Client: The target is an ABM domain-containing protein: MITEIATLRIDSAKSAEFEAAVAAAATYFKADAGCHGMSLEKVIEDPGVYNLRVLWETVEAHTVGFRGSDNFQQWRALAGPFFIEPPKVVHCETVGNYF

The starting binder is a nanobody, numbered sequentially along its chain: EVQLAESGGGLVEPGGSLRLSCAASGRISDYDQLGWGRQAPGKQRELVATILDNGRTAYVDSVKGRFTISRDNAKNTVYLQMNSLKPEDTAVYYCNADSYFLPKSEGQSWGQGTQVTVSS

A model of the two together, with the target as the first chain:
């Protein structure tokens, strides 16, 4: 199990529309067999910035499986129009759950 | 929209190696993910290898350890090194470029394909 962290920048004036679009797109992540969780965090210090956190079985489940699927195309159609710069993506291992 | 042209396919014996190249007409650095897919006779096209703009690579299990994807942004080229080839690797191989950031109609591009045949 690994965590995708995608940093997304949007026009903060469109935050409500963007958040609704991500909520609508959640079903496409849930339908992917390699996906086990999805959440969206708004950066308090910079309201146009969000972190999308997605739990994947493996990096391959994200970059080969999901990115190659129709579900990804649906996600991009809903959320992509809001991005004002390319998403910054990293994949993380959990090294500890401390409480 | 980037134009992608594959080369390096051919006939090779089982256990052999091939290196595929993909020349791009536009900047491959504009795409957050590049990849190689393949389509075997009677099957659907599947991605088999990907490389992100941060250099992270990923492979399907059937090619992991045997195939290596790489990119050279200065030469605007994507490569696939295929080692230990098996008859089941026989397919048309396609270069792929994908990006969230480009307009929806340009978000994903595929090349025309190059045939790889693994046979004795």
């Amino acid at each position: 199990m690994i965590t995708e962290i995608a940093t997304l920048r949007i026009d903060s004036a469109k935050s409500a529309e963007f958040e609704a679009a991500v909520a609508a797109a959640a079903t496409y992540f849930k339908a992917d067999a390699g996906c086990h969780g999805m959440s969206l965090e708004k950066v308090i210090e910079d309201p146009g910035v969000y972190n999308l956190r997605v739990l994947w079985e493996t990096v391959e489940a994200h970059t080969v499986g999901f990115r190659g699927s129709d579900n990804f195309q649906q996600w991009r159609a809903l959320a992509g129009p809001f991005f004002i710069e390319p998403p910054k993506v990293v994949h993380c291992e959990t090294v500890g759950n401390y409480f | 929209e980037v134009q992608l042209a594959e080369s390096g396919g051919g006939l090779v014996e089982p256990g052999g190696s091939l290196r595929l190249s993909c020349a791009a007409s536009g900047r491959i650095s504009d795409y957050d993910q590049l990849g190689w897919g393949r389509q075997a006779p009677g099957k659907q096209r599947e991605l088999v290898a990907t490389i992100l703009d941060n250099g992270r690579t990923a492979y399907v299990d059937s090619v992991k350890g045997r195939f290596t994807i790489s990119r050279d942004n200065a030469k605007n080229t994507v490569y696939l090194q295929m080692n230990s080839l098996k008859p089941e690797d026989t397919a048309v191989y396609y270069c792929n470029a994908d990006s969230y950031f480009l307009p929806k109609s340009e978000g994903q591009s595929w090349g025309q394909g190059t045939q790889v045949t693994v046979s004795s």

Consultant: Every structure and outcome here is a computed prediction, with no laboratory measurement behind it.

Client: What is the verdict on p.Asp32Ser/p.Asp98Leu in the binder: tighter, looser or the same?

Consultant: About the same, as predicted, so the starting design remains the baseline. Both aspartates lose salt bridges to target Arg67, and position 98 also loses one to Arg76. Possibly in compensation, binder Leu98 rests against target Arg67 and Phe72, and binder Gln33 gains a hydrogen bond to that arginine.

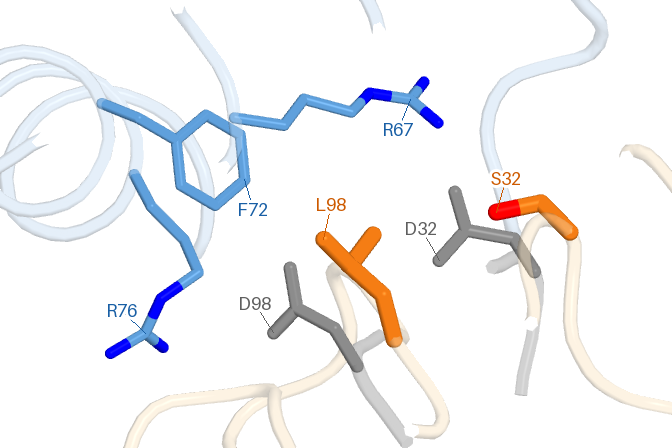
The p.Asp32Ser/p.Asp98Leu changes, with old side chains gray, new ones orange, and target Arg67, Phe72 and Arg76 blue. The close-ups each come from a single predicted structure, whose polar contacts are dashed; the text goes by what most predictions agree on, which may be fewer bonds.

Client: Imagine the baseline with p.Tyr59Asp/p.Phe101Glu. How does its affinity compare?

Consultant: Predicted affinity is lower, with no reliable binding pose. In the baseline, binder Tyr59 only grazes the target, while Phe101 lies against target Ile84, Glu85 and Pro86. Replacing that ring with an acid near Glu85 may hurt, though neither change is isolated.

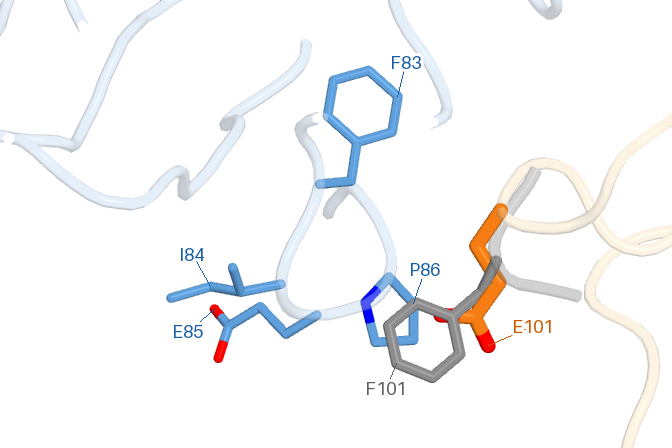
The p.Phe101Glu change beside target Phe83 through Pro86.

Client: Is binding diminished with p.Tyr100Glu/p.Gly107Gln?

Consultant: No, predicted binding is greatly enhanced, and this becomes the baseline. Binder Glu100 keeps the tyrosine's hydrogen bond to target Trp75 and its contacts with Phe72 and Pro87, trading other packing for a salt bridge to Arg67. Binder Gln107 hydrogen-bonds to target Arg76, which glycine hardly reaches. Polar partners plausibly suit these arginines, but either change could drive the gain.

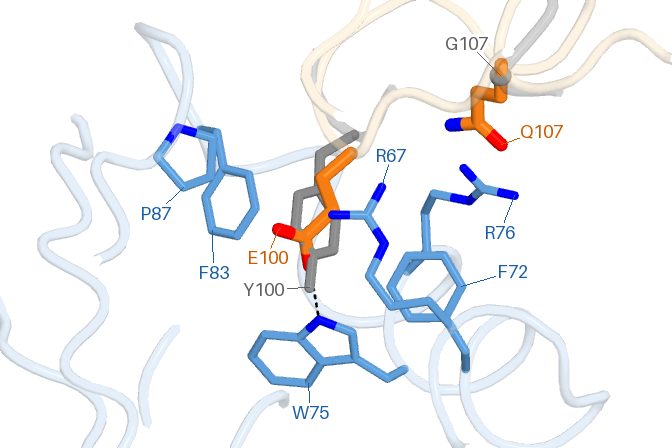
The p.Tyr100Glu/p.Gly107Gln changes among target Arg67, Phe72, Trp75 and Arg76.

Client: Rank p.Ala58Trp/p.Phe101Leu against the baseline.

Consultant: The baseline is predicted to bind far more strongly. Binder Trp58 adds contact with target Val64, but the leucine touches only target Pro86 and Pro87, where phenylalanine spans Phe83 through Pro86. The binder shifts and, despite new bonds elsewhere, its Thr50 loses hold of target Thr63 and Val64.

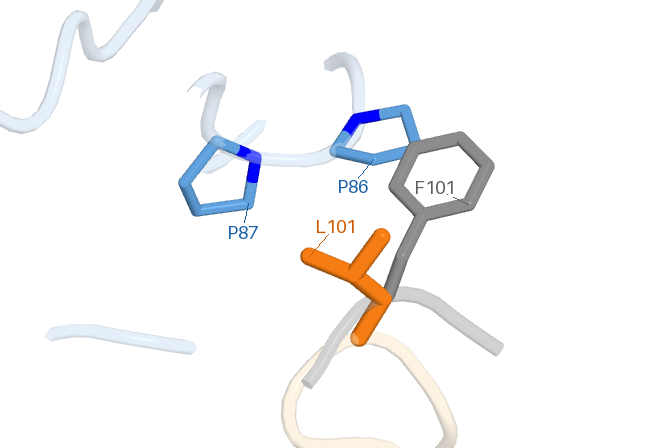
The p.Phe101Leu change near target Pro86 and Pro87, with the old binder overlaid on the new pose.

Client: Can you tell me whether p.Asp98Lys/p.Phe101Tyr damages the interface?

Consultant: Yes, binding is expected to suffer badly, and no trustworthy pose emerges. Binder Asp98 pairs with target Arg67 and Arg76, so a lysine there probably meets repulsion. This step cannot separate that from the tyrosine's effect.

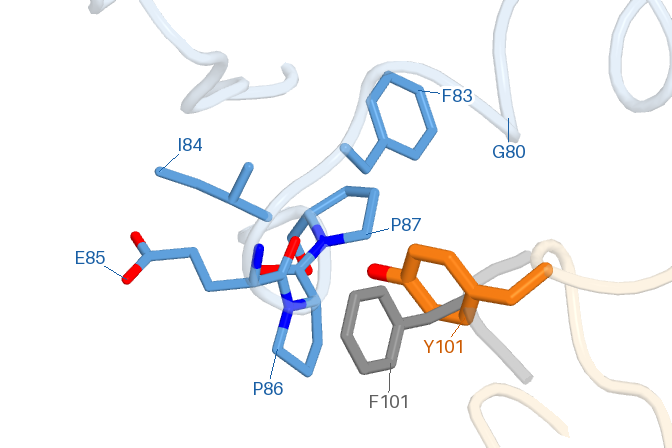
The p.Phe101Tyr change, overlaid on the earlier pose, near target Phe83 through Pro87.

Client: Assess whether p.Gln33Leu damages binding.

Consultant: It doesn't; predicted binding improves, and the change is kept. Binder Leu33 gives up glutamine's hydrogen bond to the target's Thr63 backbone but stays against Arg67, perhaps suiting the arginine's hydrocarbon stem. Binder Glu100 meanwhile loses its salt bridge and gains contact with target Phe83.

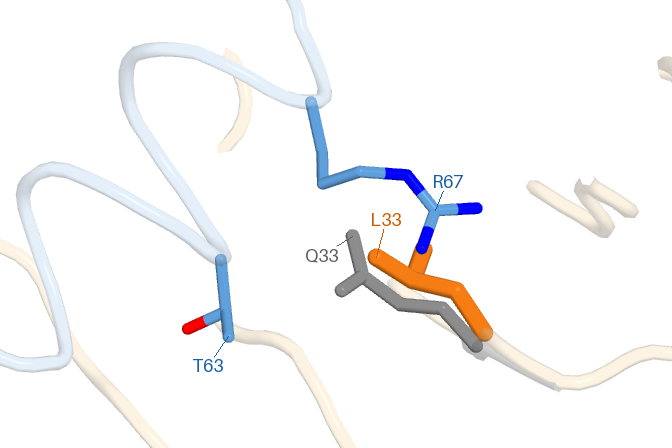
The p.Gln33Leu change beside target Thr63 and Arg67.

Client: Tighter, looser or the same with p.Leu52Glu/p.Ala58Leu?

Consultant: Much looser in the prediction, with the pose uncertain. In the baseline, binder Leu52 touches target Thr63, and binder Ala58 touches target Glu60. Another acid near that glutamate may be unwelcome, but that is an inference.

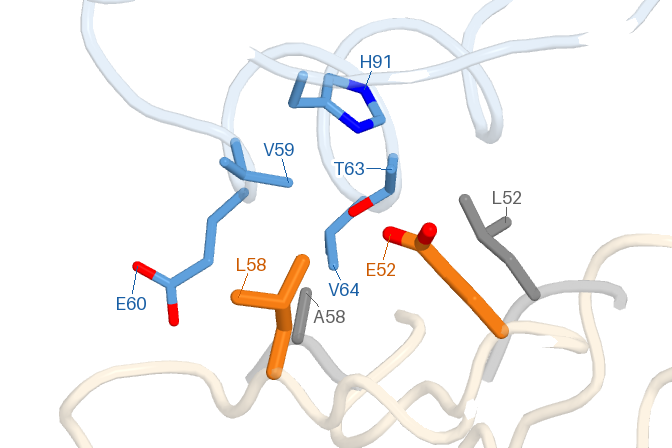
The p.Leu52Glu/p.Ala58Leu changes near target Val59, Glu60, Thr63 and Val64.

Client: Imagine a version carrying p.Ser99Thr/p.Glu100Ala/p.Gln107Arg. How does it compare?

Consultant: Its computed affinity is far lower. Binder Thr99 preserves the backbone hydrogen bond to target Arg76, but the alanine loses the bond to target Trp75 and the packing against Phe72 and Phe83. Binder Arg107 also brings positive charge close to target Arg76. Lost contacts and repulsion may both contribute.

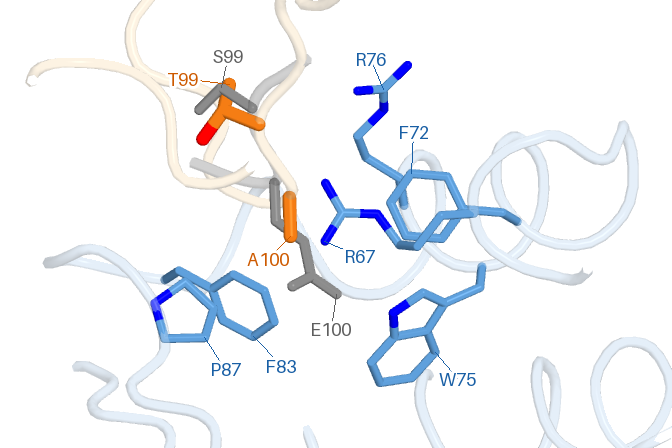
The p.Ser99Thr/p.Glu100Ala changes among target Phe72, Trp75, Arg76 and Phe83.

Client: Does p.Ala58Tyr diminish binding?

Consultant: No, predicted binding is about level, and the baseline stays. Binder Tyr58 reaches beyond target Glu60 to Val59 and Thr63, and binder Leu47 meets target Gly68. However, the binder's Leu52, Asn54 and Arg56 lose contacts, which may cancel the benefit.

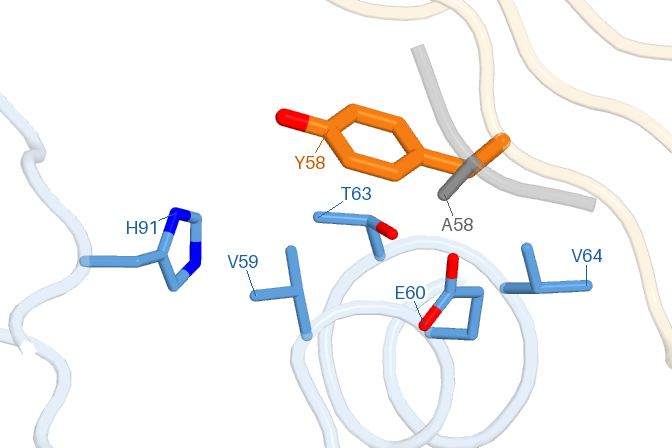
The p.Ala58Tyr change beside target Val59, Glu60 and Thr63.

Client: Which binds more strongly, p.Ser29Glu/p.Ala58Tyr/p.Glu106Ala or the baseline?

Consultant: The variant is predicted to be stronger and becomes the baseline. Binder Tyr58 makes the same trade as before, Glu29 has no stable contact, and Ala106 just brushes target Arg76. Binder Asp98 and Gln108 newly engage target Gln73. Since the tyrosine alone is neutral, the gain seems to need at least one companion change, perhaps acting indirectly.

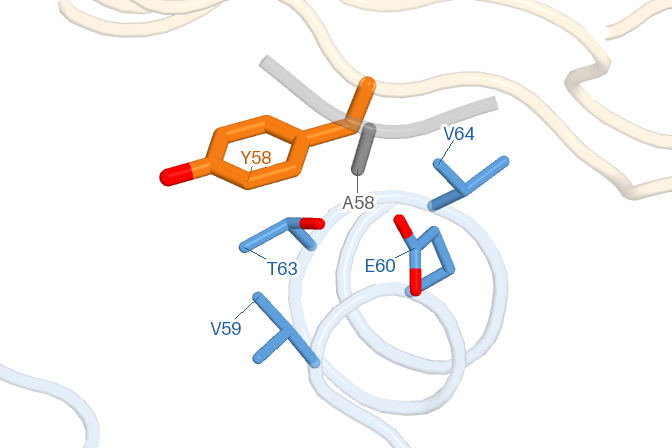
The p.Ala58Tyr change with target Val59, Glu60, Thr63 and Val64.

Client: Could you tell me whether p.Phe101Tyr/p.Gln107Gly harms the interface?

Consultant: No, it is expected to benefit binding, and both changes carry forward. Binder Tyr101 keeps the ring contacts along target Phe83 through Pro86 and adds a hydrogen bond to the Ile84 backbone. That is a plausible, though not isolated, cause. Binder position 107 by now only skims target Arg76, with either residue.

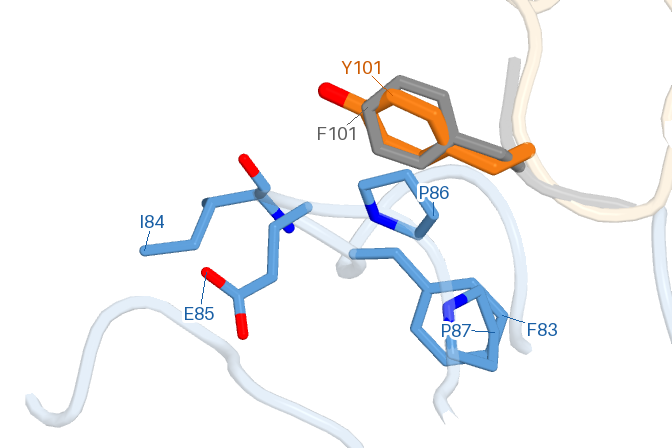
The p.Phe101Tyr change along target Phe83 through Pro87.

Client: Assess whether p.Tyr101Arg/p.Gly107Ala/p.Gln108Glu damages binding.

Consultant: It does; modelled binding suffers. Binder Arg101 retains target Glu85 and Pro86 but loses Phe83 and Ile84, including the backbone bond. Binder Ala107 makes little contact, and Glu108's new hydrogen bond to target Gln73 apparently cannot compensate.

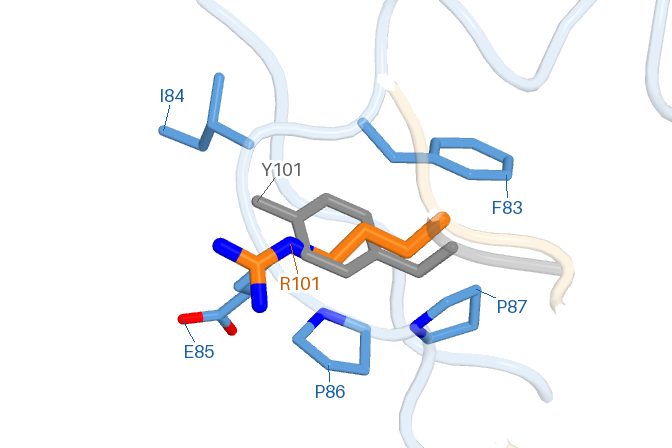
The p.Tyr101Arg change beside target Phe83 through Pro87.

Client: What is your verdict on p.Leu33Ser/p.Tyr59Trp/p.Tyr101Thr?

Consultant: Far looser, by prediction, with no dependable pose to inspect. Small polar side chains probably cannot replace binder Leu33 against target Arg67, or binder Tyr101 along the target loop. The tryptophan's part is unknown.

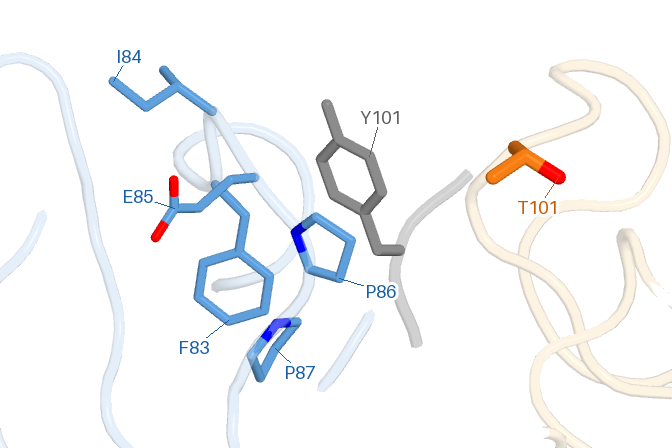
The p.Tyr101Thr change, overlaid on the earlier pose, near target Phe83 through Pro87.

Client: Suppose the binder carries p.Tyr58Ala/p.Tyr101Phe/p.Lys104Phe. What happens to affinity?

Consultant: It is predicted to fall. Binder Ala58 scarcely reaches the target helix, Phe101 lacks the hydroxyl for bonding to target Ile84, and binder position 104 makes no lasting contact either way. Losing either tyrosine could matter.

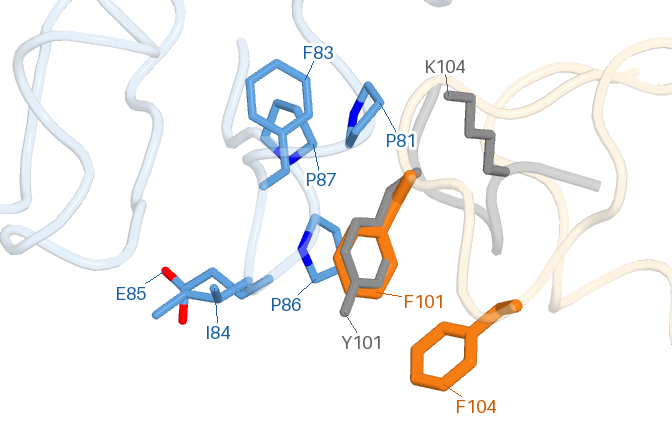
The p.Tyr101Phe/p.Lys104Phe changes with target Pro81 and Phe83 through Pro87.

Client: Is binding diminished with p.Tyr58Ser/p.Tyr101Lys?

Consultant: Yes, predicted binding drops sharply. Binder Ser58 hydrogen-bonds to target Thr63 but sacrifices the ring's packing, while binder Lys101 loses target Ile84. As with arginine, positive charge near target Glu85 seems a poor substitute for a ring.

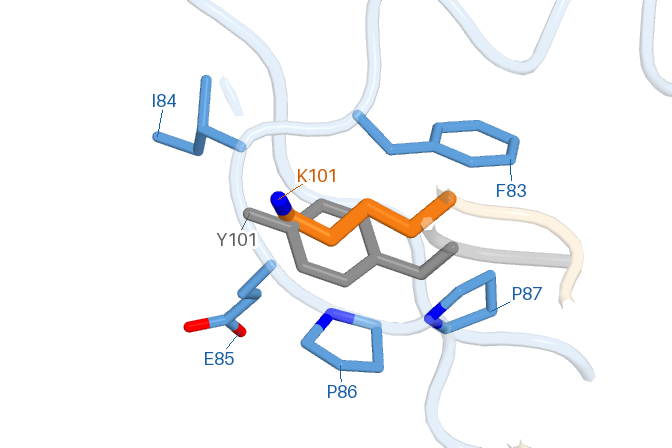
The p.Tyr101Lys change beside target Phe83 through Pro87.

Client: Rank the reversal p.Leu33Gln against the baseline.

Consultant: The baseline is predicted to be far stronger. Either residue lies against target Arg67, but with glutamine, binder Thr50 loses its hydrogen bond to the target's Thr63 backbone. That may not explain so large a drop, though the preference for leucine matches the earlier step.

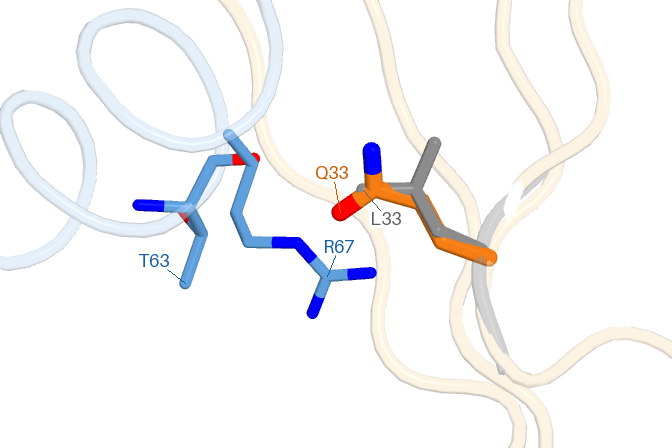
The p.Leu33Gln change near target Thr63 and Arg67.

Client: Can you say whether p.Leu33Ile/p.Thr50Tyr/p.Asp98Glu damages the interface?

Consultant: Yes, binding is expected to suffer severely, and the binder cannot be placed with confidence. Binder Thr50 sits against target Thr63 and Val64, where tyrosine may be too bulky. Reshaping binder Leu33 or lengthening Asp98 could also disturb contacts with the target's arginines.

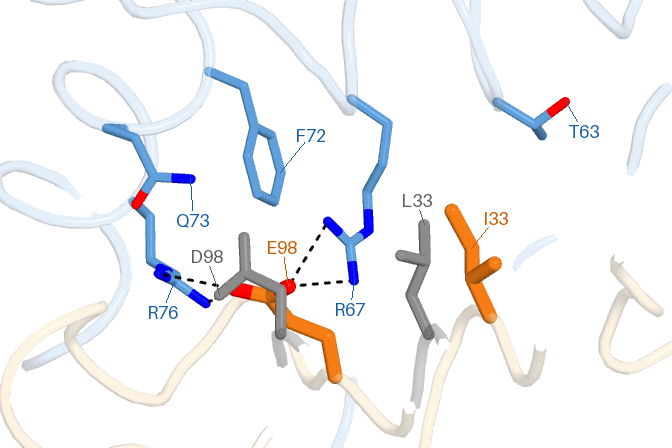
The p.Leu33Ile/p.Asp98Glu changes among target Thr63, Arg67, Gln73 and Arg76.

Client: Which design is best overall?

Consultant: The one carrying p.Ser29Glu/p.Gln33Leu/p.Ala58Tyr/p.Tyr100Glu/p.Phe101Tyr/p.Glu106Ala, with position 107 back at glycine. It has a confidently modelled interface and far better predicted binding than the start: EVQLAESGGGLVEPGGSLRLSCAASGRIEDYDLLGWGRQAPGKQRELVATILDNGRTYYVDSVKGRFTISRDNAKNTVYLQMNSLKPEDTAVYYCNADSEYLPKSAGQSWGQGTQVTVSS

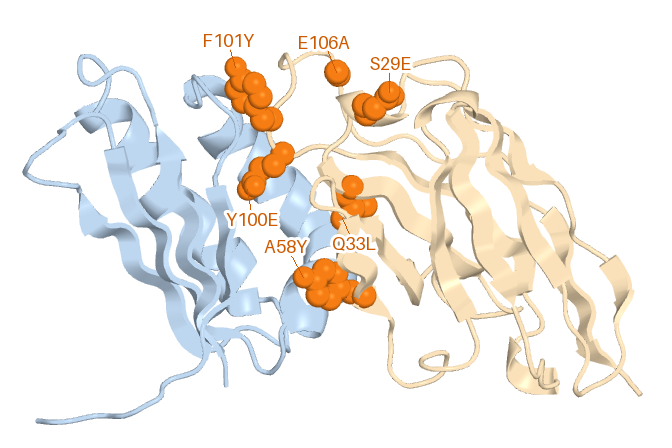
The whole final complex, with the target pale blue, the binder pale orange and side chains that differ from the start as orange spheres.

Client: So what does this target want from a binder?

Consultant: The predictions favor an aromatic ring at binder position 101, preferably tyrosine, covering the target's Phe83 to Pro86 loop and bonding to its backbone. Beside it, they favor glutamate at 100 reaching target Trp75. Leucine at 33, against target Arg67, has the clearest support, because single changes isolate it.

Binder Thr50 and Tyr58 cover the target helix around Thr63, although that tyrosine brings no predicted gain alone. Binder Asp32, Lys64 and Asp98 pair with target Arg67, Glu60 and Arg76 respectively, but the aspartates appear replaceable in the starting design.

What to avoid is less certain, since it rests mostly on combined changes. The predictions disfavor nonaromatic residues at binder position 101, alanine at 100, polar residues at 33, bulk at 50, acid at 52, and positive charge at 98 or 107 facing the target's arginines.